# A minibinder against a DUF4279 domain-containing protein

The target was a DUF4279 domain-containing protein from Verrucomicrobiaceae.

Target sequence: MPTHTAYIYFGIQGDFDPYEFANRIKLSPDECVAKRANNPDHQIPKASLLRYAQVETFSDLIDIYELAERSIDILEPHLDSLISAIRDYDADPIFQVVLYYPVSEDISTPAFGFSKRVVSIIASTGASIDIDTYRL

Starting binder: GLSPEEKILIKLKKQLEEVKKDIEQLMEEGGFDSDDSVSEEDKKKAMKLFDKMHILLKAIKYLERYLEDQ

In silico complex, binder last:
Amino acid sequence: MPTHTAYIYFGIQGDFDPYEFANRIKLSPDECVAKRANNPDHQIPKASLLRYAQVETFSDLIDIYELAERSIDILEPHLDSLISAIRDYDADPIFQVVLYYPVSEDISTPAFGFSKRVVSIIASTGASIDIDTYRL
Amino acid sequence: GLSPEEKILIKLKKQLEEVKKDIEQLMEEGGFDSDDSVSEEDKKKAMKLFDKMHILLKAIKYLERYLEDQ
């Protein structure tokens, strides 16, 4: 297994047309899946899904502060339209952090946190923060 | 006998081990020493595998908690 891997994205889900949502923001999503598009008979997915500003790193020295700044840098030019669209479509935004790291005495834990700027921008969208860490 | 939920859990854990093996092989062959050493094609492959692993790990965690609460 690699020593460290992390990625971050701004996720949005809800009961709306995700192509219409994306056109409103004028930012290309990293993922865009319409409600029930994968399996209409079993209603999969249960909601439309979008991912924006996905960033990743494959590094022995992971810095979540830096990775989050990279994600927010992509969102910030589109922030006003994003906030408006989230409100108007009653969307459910989540700032997702995923971190994989080994359990080893010889390997430091990653630097982890968010700047004031990152926290302020996330809050302005109404997003929750979800952090998933996995020890491999 | 195993419950349907227990059977699903076993299947998910098997899928997780398969994804872990695919990640390990890709990482060894692709030279994932730094972001600069990794081709864009290999980055895309890695992200699909890590995303699949994320989904499996969340599903396993949920199902294990459900079974503990029964």
């Amino acid at each position: 297994m690699p020593t460290h891997t992390a990625y971050i994205y701004f996720g949005i889900q809800g009961d709306f047309d995700p192509y219409e949502f994306a056109n409103r923001i004028k930012l290309s999503p990293d993922e865009c899946v319409a409600k029930r598009a994968n399996n209409p008979d079993h209603q999969i997915p249960k909601a439309s899904l979008l991912r924006y500003a996905q960033v990743e790193t494959f590094s022995d020295l992971i810095d979540i502060y830096e990775l989050a700044e990279r994600s927010i840098d992509i969102l910030e030019p589109h922030l006003d339209s994003l906030i408006s669209a989230i409100r108007d479509y009653d969307a459910d935004p989540i700032f997702q952090v995923v971190l994989y790291y080994p359990v080893s005495e010889d390997i430091s834990t990653p630097a982890f946190g968010f700047s004031k700027r990152v926290v302020s921008i996330i809050a302005s969208t109404g997003a929750s923060i979800d952090i998933d860490t996995y020890r491999l | 006998g195993l419950s349907p939920e227990e059977k699903i859990l076993i299947k998910l854990k098997k899928q997780l081990e398969e994804v872990k093996k695919d990640i390990e092989q890709l990482m060894e062959e692709g030279g994932f020493d730094s972001d600069d050493s990794v081709s864009e094609e290999d980055k895309k492959k890695a992200m699909k595998l890590f995303d699949k692993m994320h989904i499996l790990l969340k599903a396993i965690k949920y199902l294990e908690r459900y079974l503990e609460d029964q």

All structures were generated by modelling, and the effects on binding were predicted from them rather than measured.

## The second helix and the preceding loop

The first candidate combined the binder substitutions F32I, M53H and H54A, and its predicted effect on binding was unfavorable. Originally, F32 in the loop rested against target F58, and M53 in the second helix against target Y100 and L136. Binder H54 hydrogen-bonded to target Y7 and D132, which an alanine side chain could not do. That loss may have mattered, but the candidate could not be placed reliably on the target. The starting sequence remained the working design.

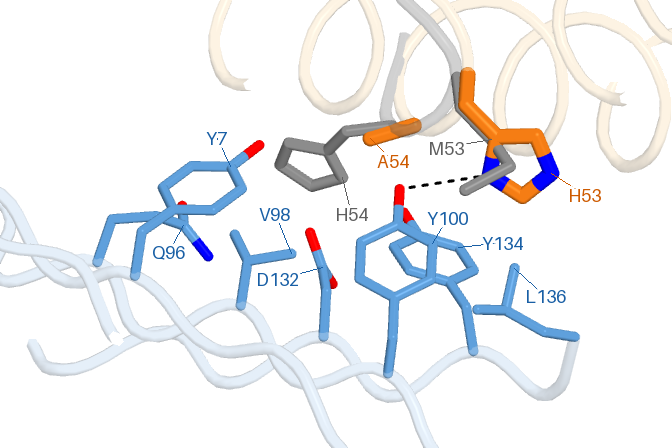
H54A and M53H near target Y7, Y100 and D132, with old side chains in gray, new ones in orange and target residues in blue. In every panel, a dashed line is a polar contact in that particular model; a bond that most other predictions lack is treated as absent in the text.

The pair E24R and F50A was predicted to weaken binding. E24, in the first helix, had no lasting partner, whereas F50, in the second, lay among target T5, F58 and Y100. No dependable pose emerged, but shrinking that ring to a methyl group seemed the likelier cause.

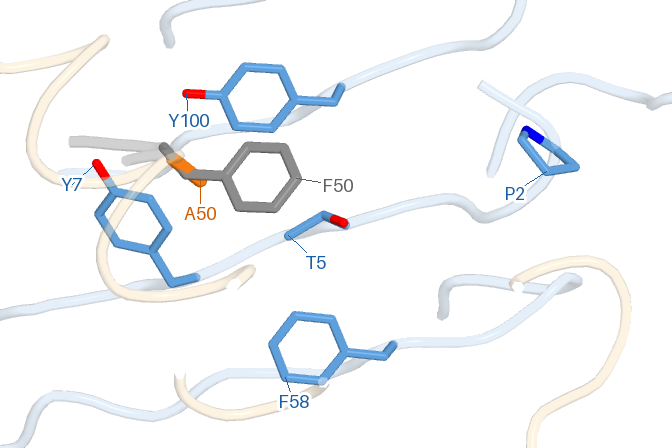
F50A beside target T5, F58 and Y100.

In the S34K mutant, predicted binding was roughly preserved. The loop serine had only grazed target F58, and the lysine found no steady partner. Binder D35 lost its hydrogen bonds to target T57 and the backbone of F58, which suggested that they contributed little. The substitution was not kept.

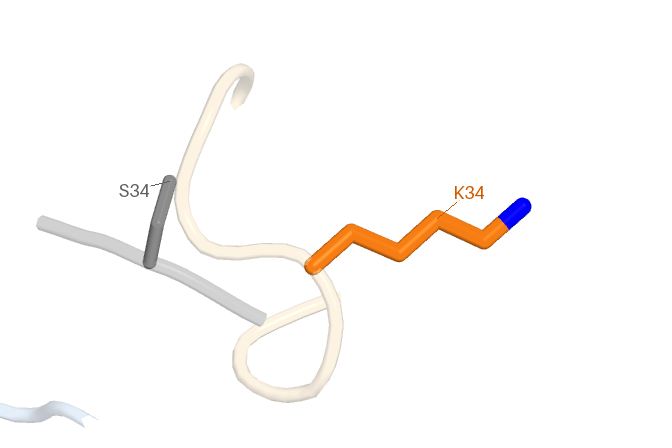
S34K, with the old binder laid onto the new pose and no target residue close enough to draw.

With D33I, D51Y and M53K in place, the target was expected to be engaged less well than by the working design. Loop residue D33 had made no sustained contact, but D51 hydrogen-bonded to target Y7 and formed a salt bridge with target R51. Tyrosine removed that negative charge, while lysine put a positive one where M53 had met target Y100 and L136. Either could have hurt, and the binding geometry was left uncertain.

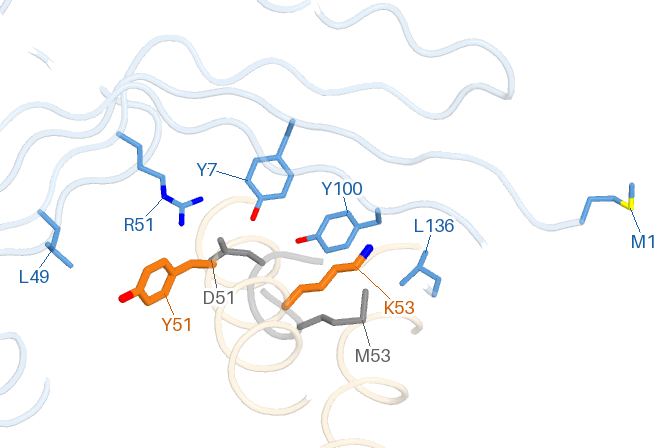
M53K and D51Y near target Y7, R51, Y100 and L136.

Predicted affinity after I8E and M53H stood far above that of the working design. H53 kept the methionine's packing against target Y100, added a hydrogen bond to it and reached target Y134. A small polar ring plausibly suited these tyrosines, which offered both flat surfaces and hydroxyl groups. In the first helix, E8 brushed target H42 and I44, where I8 had made no steady contact.

The binder also shifted. F32 gained a backbone-to-backbone hydrogen bond with target T3, D51 settled against target Y7, and H54 bonded to target Y9. Meanwhile D35 lost its bonds to target T57 and F58, and F50 left target F58. Neither substitution was tested alone, and M53H had already appeared in an unfavorable combination, so the credit belonged to the pair. Both entered the working design.

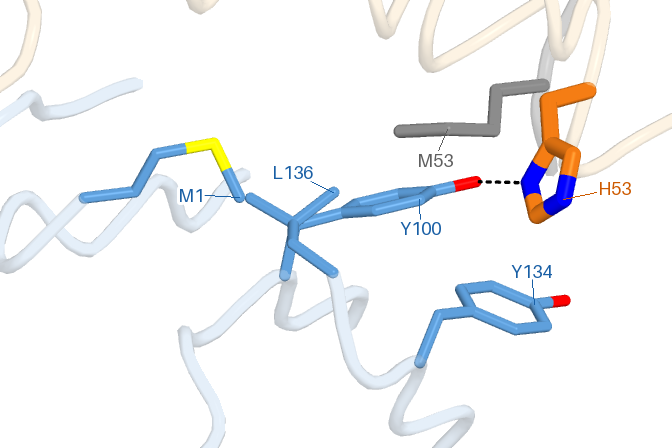
M53H among target Y100, Y134 and L136.

The D33E variant was predicted to leave the binder about as able to bind the target. In the shifted pose, D33 skimmed target M1 and P2, and glutamate skimmed only P2. The same charge on a longer side chain apparently mattered little at this edge, and D33 was retained.

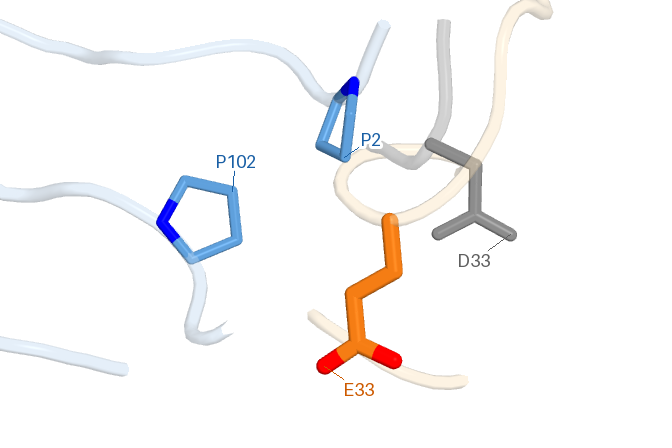
D33E near target P2 and P102, with the old binder laid onto the new pose.

## The face against the target's strands

The computed effect of H54M on binding was strongly unfavorable. H54 had hydrogen-bonded to target Y9 and Y134 while fitting against target Q96 and V98. Methionine offered similar bulk without the ring nitrogens, and no convincing pose was found. This isolated substitution suggested that the site needed histidine's hydrogen bonding or flat shape.

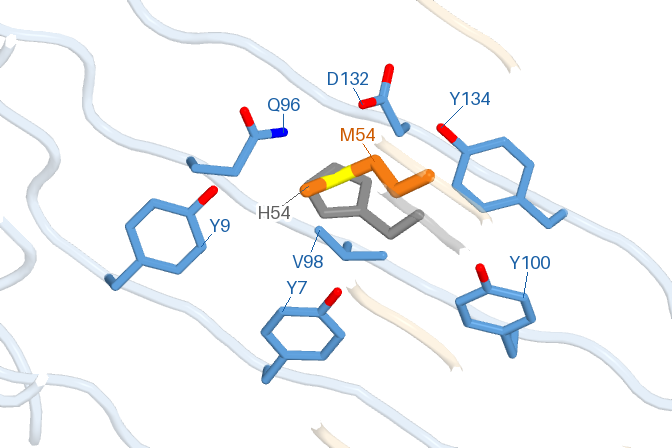
H54M amid target Y9, Q96, V98 and Y134.

Together, M47E, F50L and K58I were predicted to weaken binding greatly. M47 had lain against target Y7, E56 and F58, F50 against target T5, Y100 and L136, and K58 had formed salt bridges with target D130 and D132. The new pose was unresolved, but placing an acid beside target E56 and removing the aspartates' positive partner were both plausible costs.

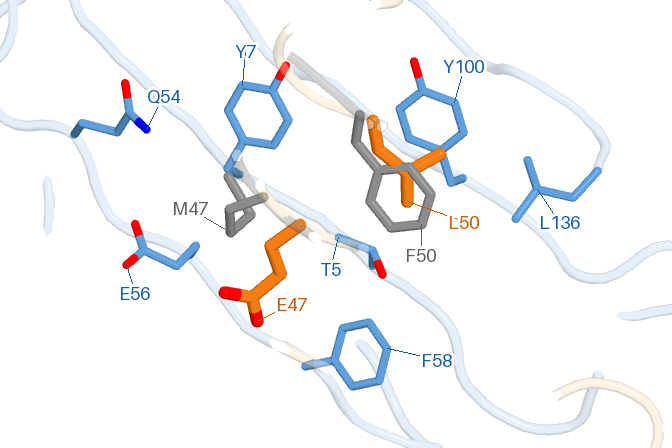
F50L and M47E near target Y7, E56, F58 and Y100.

In the mutant carrying M27L, F50H and K58Q, modelled binding was sharply diminished. M27, in the first helix, had only light contact with target L136. Histidine made position 50 more polar beside target Y100, and neutral glutamine could not reproduce the salt bridges of K58. Loss of that charge was again a suspect, although position 50 had also changed both times and no trustworthy pose separated the effects.

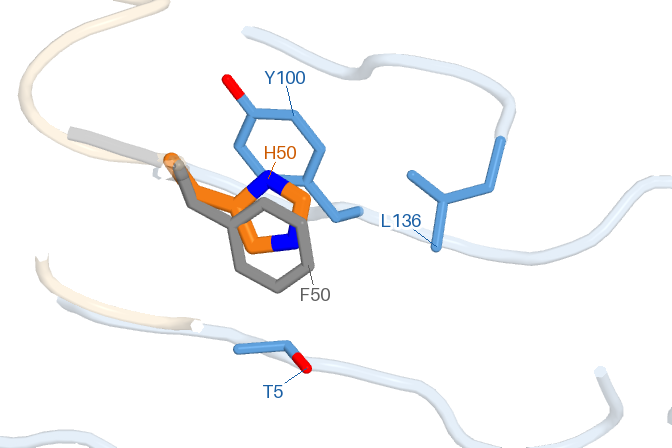
F50H near target T5, Y100 and L136, with the variant laid onto the earlier design's pose.

With D51R and K58R in place, the target was predicted to be engaged far less well than by the working design. Binder R58 preserved the salt bridges to target D130 and D132. The arginine at binder position 51, however, lost the hydrogen bond to target Y7 and pressed against the target's own R51, replacing a salt bridge with neighboring like charges. Repulsion was the most natural explanation, though binder H54 also traded its bond to target Y9 for one to D132.

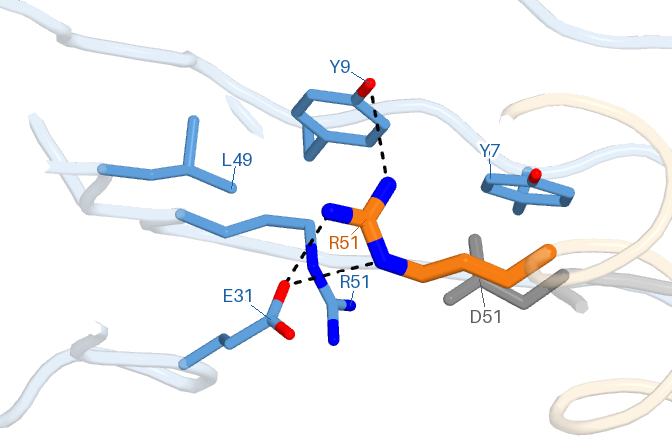
Binder D51R beside target Y7, Y9 and R51.

Computed affinity after M47L stood above that of the working design. Leucine stayed against target Y7 and E56 but gave up target F58, and binder H54 gained a hydrogen bond to target D132. The shorter, less flexible hydrophobic side chain may have seated the helix more comfortably. M47L was carried forward.

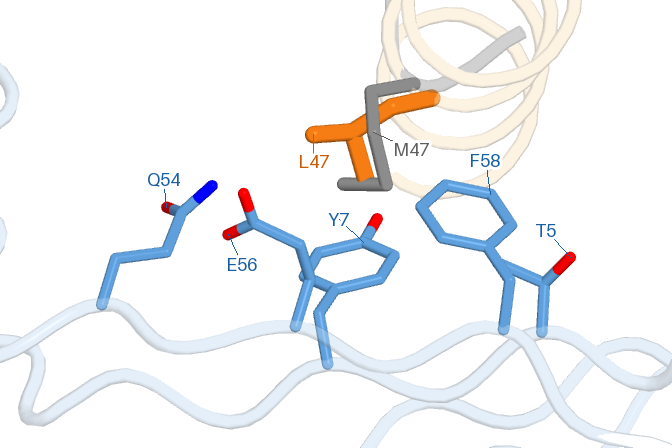
M47L beside target Y7, E56 and F58.

## The flanks and the surface around target Y100

For E40K with L63I, the predicted effect on binding was unfavorable. Neither of these second-helix positions had been in steady contact, and K40 remained free. I63 reached target I44, as did binder E8. On the other flank, however, F32 lost its packing and backbone bond with target T3, and D35 lost a bond it had been making to the backbone of target M1. Releasing the loop may have outweighed the added packing.

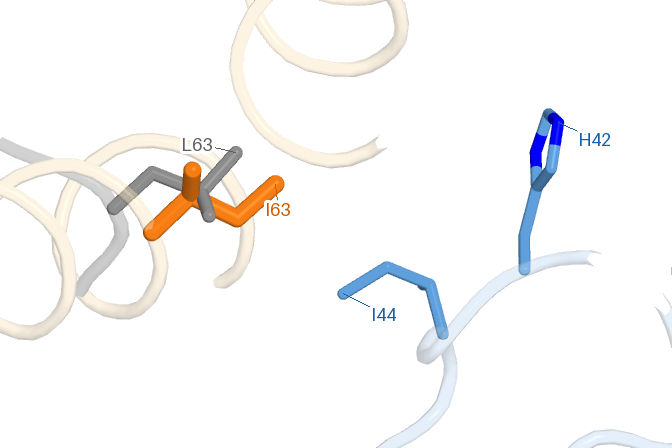
L63I near target H42 and I44.

The combination of F50I, I55M and L63I was predicted to weaken binding severely. I50 still met target T5 and Y100 but exchanged target L136 for M1. M55, like the isoleucine before it, hardly reached target Y9 and R51, and this time I63 had no stable partner. The pose shifted and the loop again lost its attachments to target T3 and M1, a possible cost shared by both candidates containing L63I.

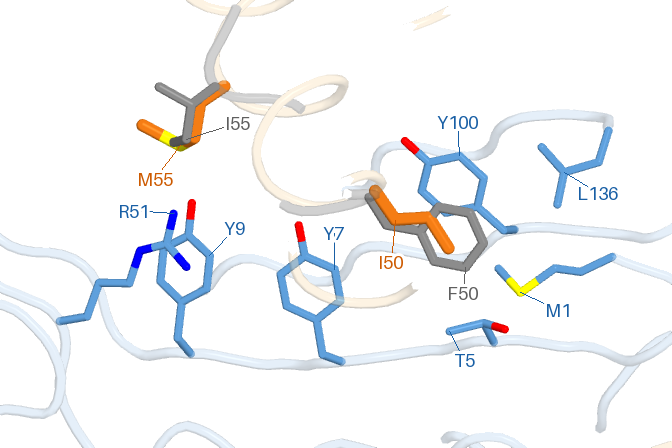
F50I and I55M near target T5, Y9, R51 and Y100.

The variant with I23V, K43M and F50I was expected to leave the binder much less able to bind. I23, in the first helix, had lightly touched target L136, and K43, in the second, had leaned on target F58. Isoleucine, branched close to the backbone, may have fitted poorly between target T5 and Y100, but without a reliable pose the contacts could not settle the cause.

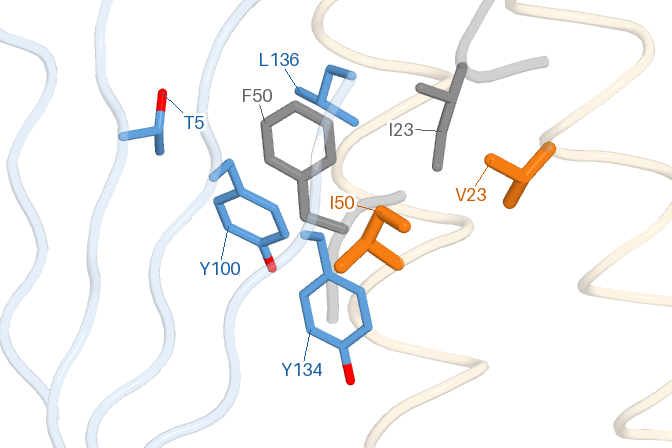
F50I and I23V near target T5, Y100 and L136.

In the M27W and H53F mutant, predicted binding was greatly diminished. F53 still lay against target Y100 and Y134 but lacked the hydrogen bond to Y100, hinting that an aromatic ring alone was insufficient. The bulky W27 could also have been responsible, since it met target P2 whereas M27 had by then rested on L136. Binder F32 and L47 lost their packing against target T3 and Y7, respectively, and D35 lost its bond to target M1.

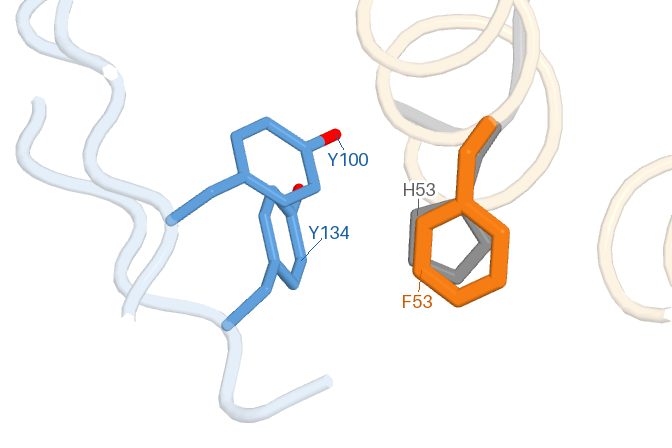
H53F beside target Y100 and Y134.

With K11R, D35G and F50K in place, the target was predicted to be engaged better than by the working design. In the first helix, R11 lay against target H42 and hydrogen-bonded to it, where K11 had lacked a steady partner. K50 kept the packing against target T5 and Y100 and the backbone bond to Y100, and added a hydrogen bond to T5. Its long, unbranched chain plausibly stood in for the ring while offering a polar tip.

Position 50 no longer covered target L136, but binder K20 and H53 now did. G35 gave up the bond to target M1, and H54 the bond to target D132. No substitution could be credited individually, and all three were kept.

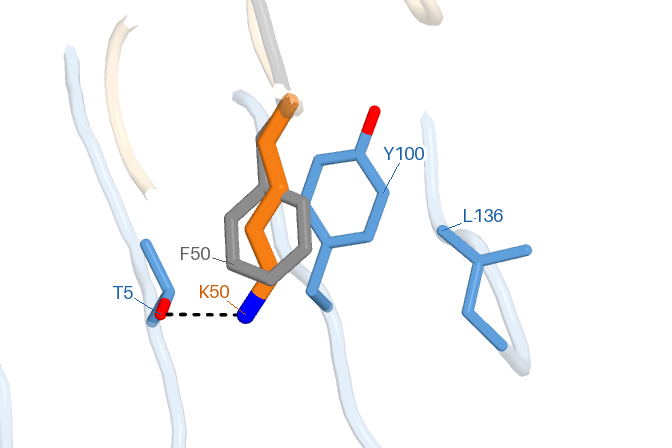
F50K among target T5, Y100 and L136.

## The interface as a whole

The best design carried I8E, K11R, D35G, M47L, F50K and M53H. It was predicted to bind far better than the starting binder, with a confidently modelled interface.

Final binder: GLSPEEKELIRLKKQLEEVKKDIEQLMEEGGFDSGDSVSEEDKKKALKLKDKHHILLKAIKYLERYLEDQ

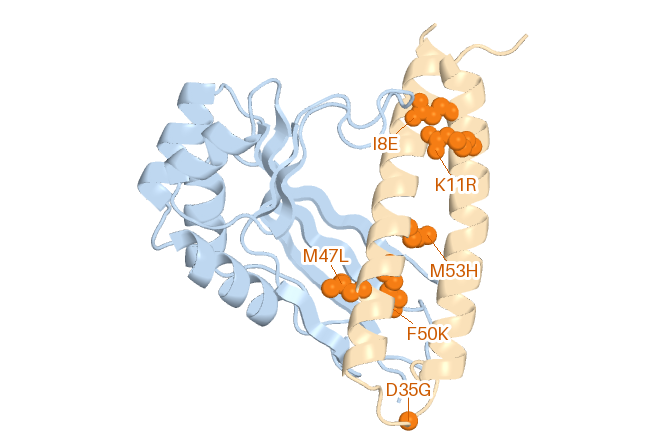
The final complex, with the target in pale blue, the binder in pale orange and side chains that differ from the start as orange spheres.

The predictions favored a helix that met the target's tyrosine-rich strands with both packing and hydrogen bonds. At its center were binder H54, facing target Y9 and Y134, and H53, facing target Y100. Complementary charges lay on either side: an acid at binder position 51 for target R51, and a base at 58 for target D130 and D132. Leucine was preferred to methionine at 47. Position 50 accommodated phenylalanine or lysine, whereas alanine, leucine, histidine and isoleucine appeared only in unfavorable combinations. At the flanks, the favored design held target H42 through R11 and target T3 through the backbone of F32.

The predictions disfavored candidates that replaced either histidine with a nonpolar residue, set like charges against target R51 or E56, neutralized binder position 58, or released the loop from target T3. Of these preferences, only those at binder positions 47 and 54 rested on single substitutions, and the others were inferred from combinations.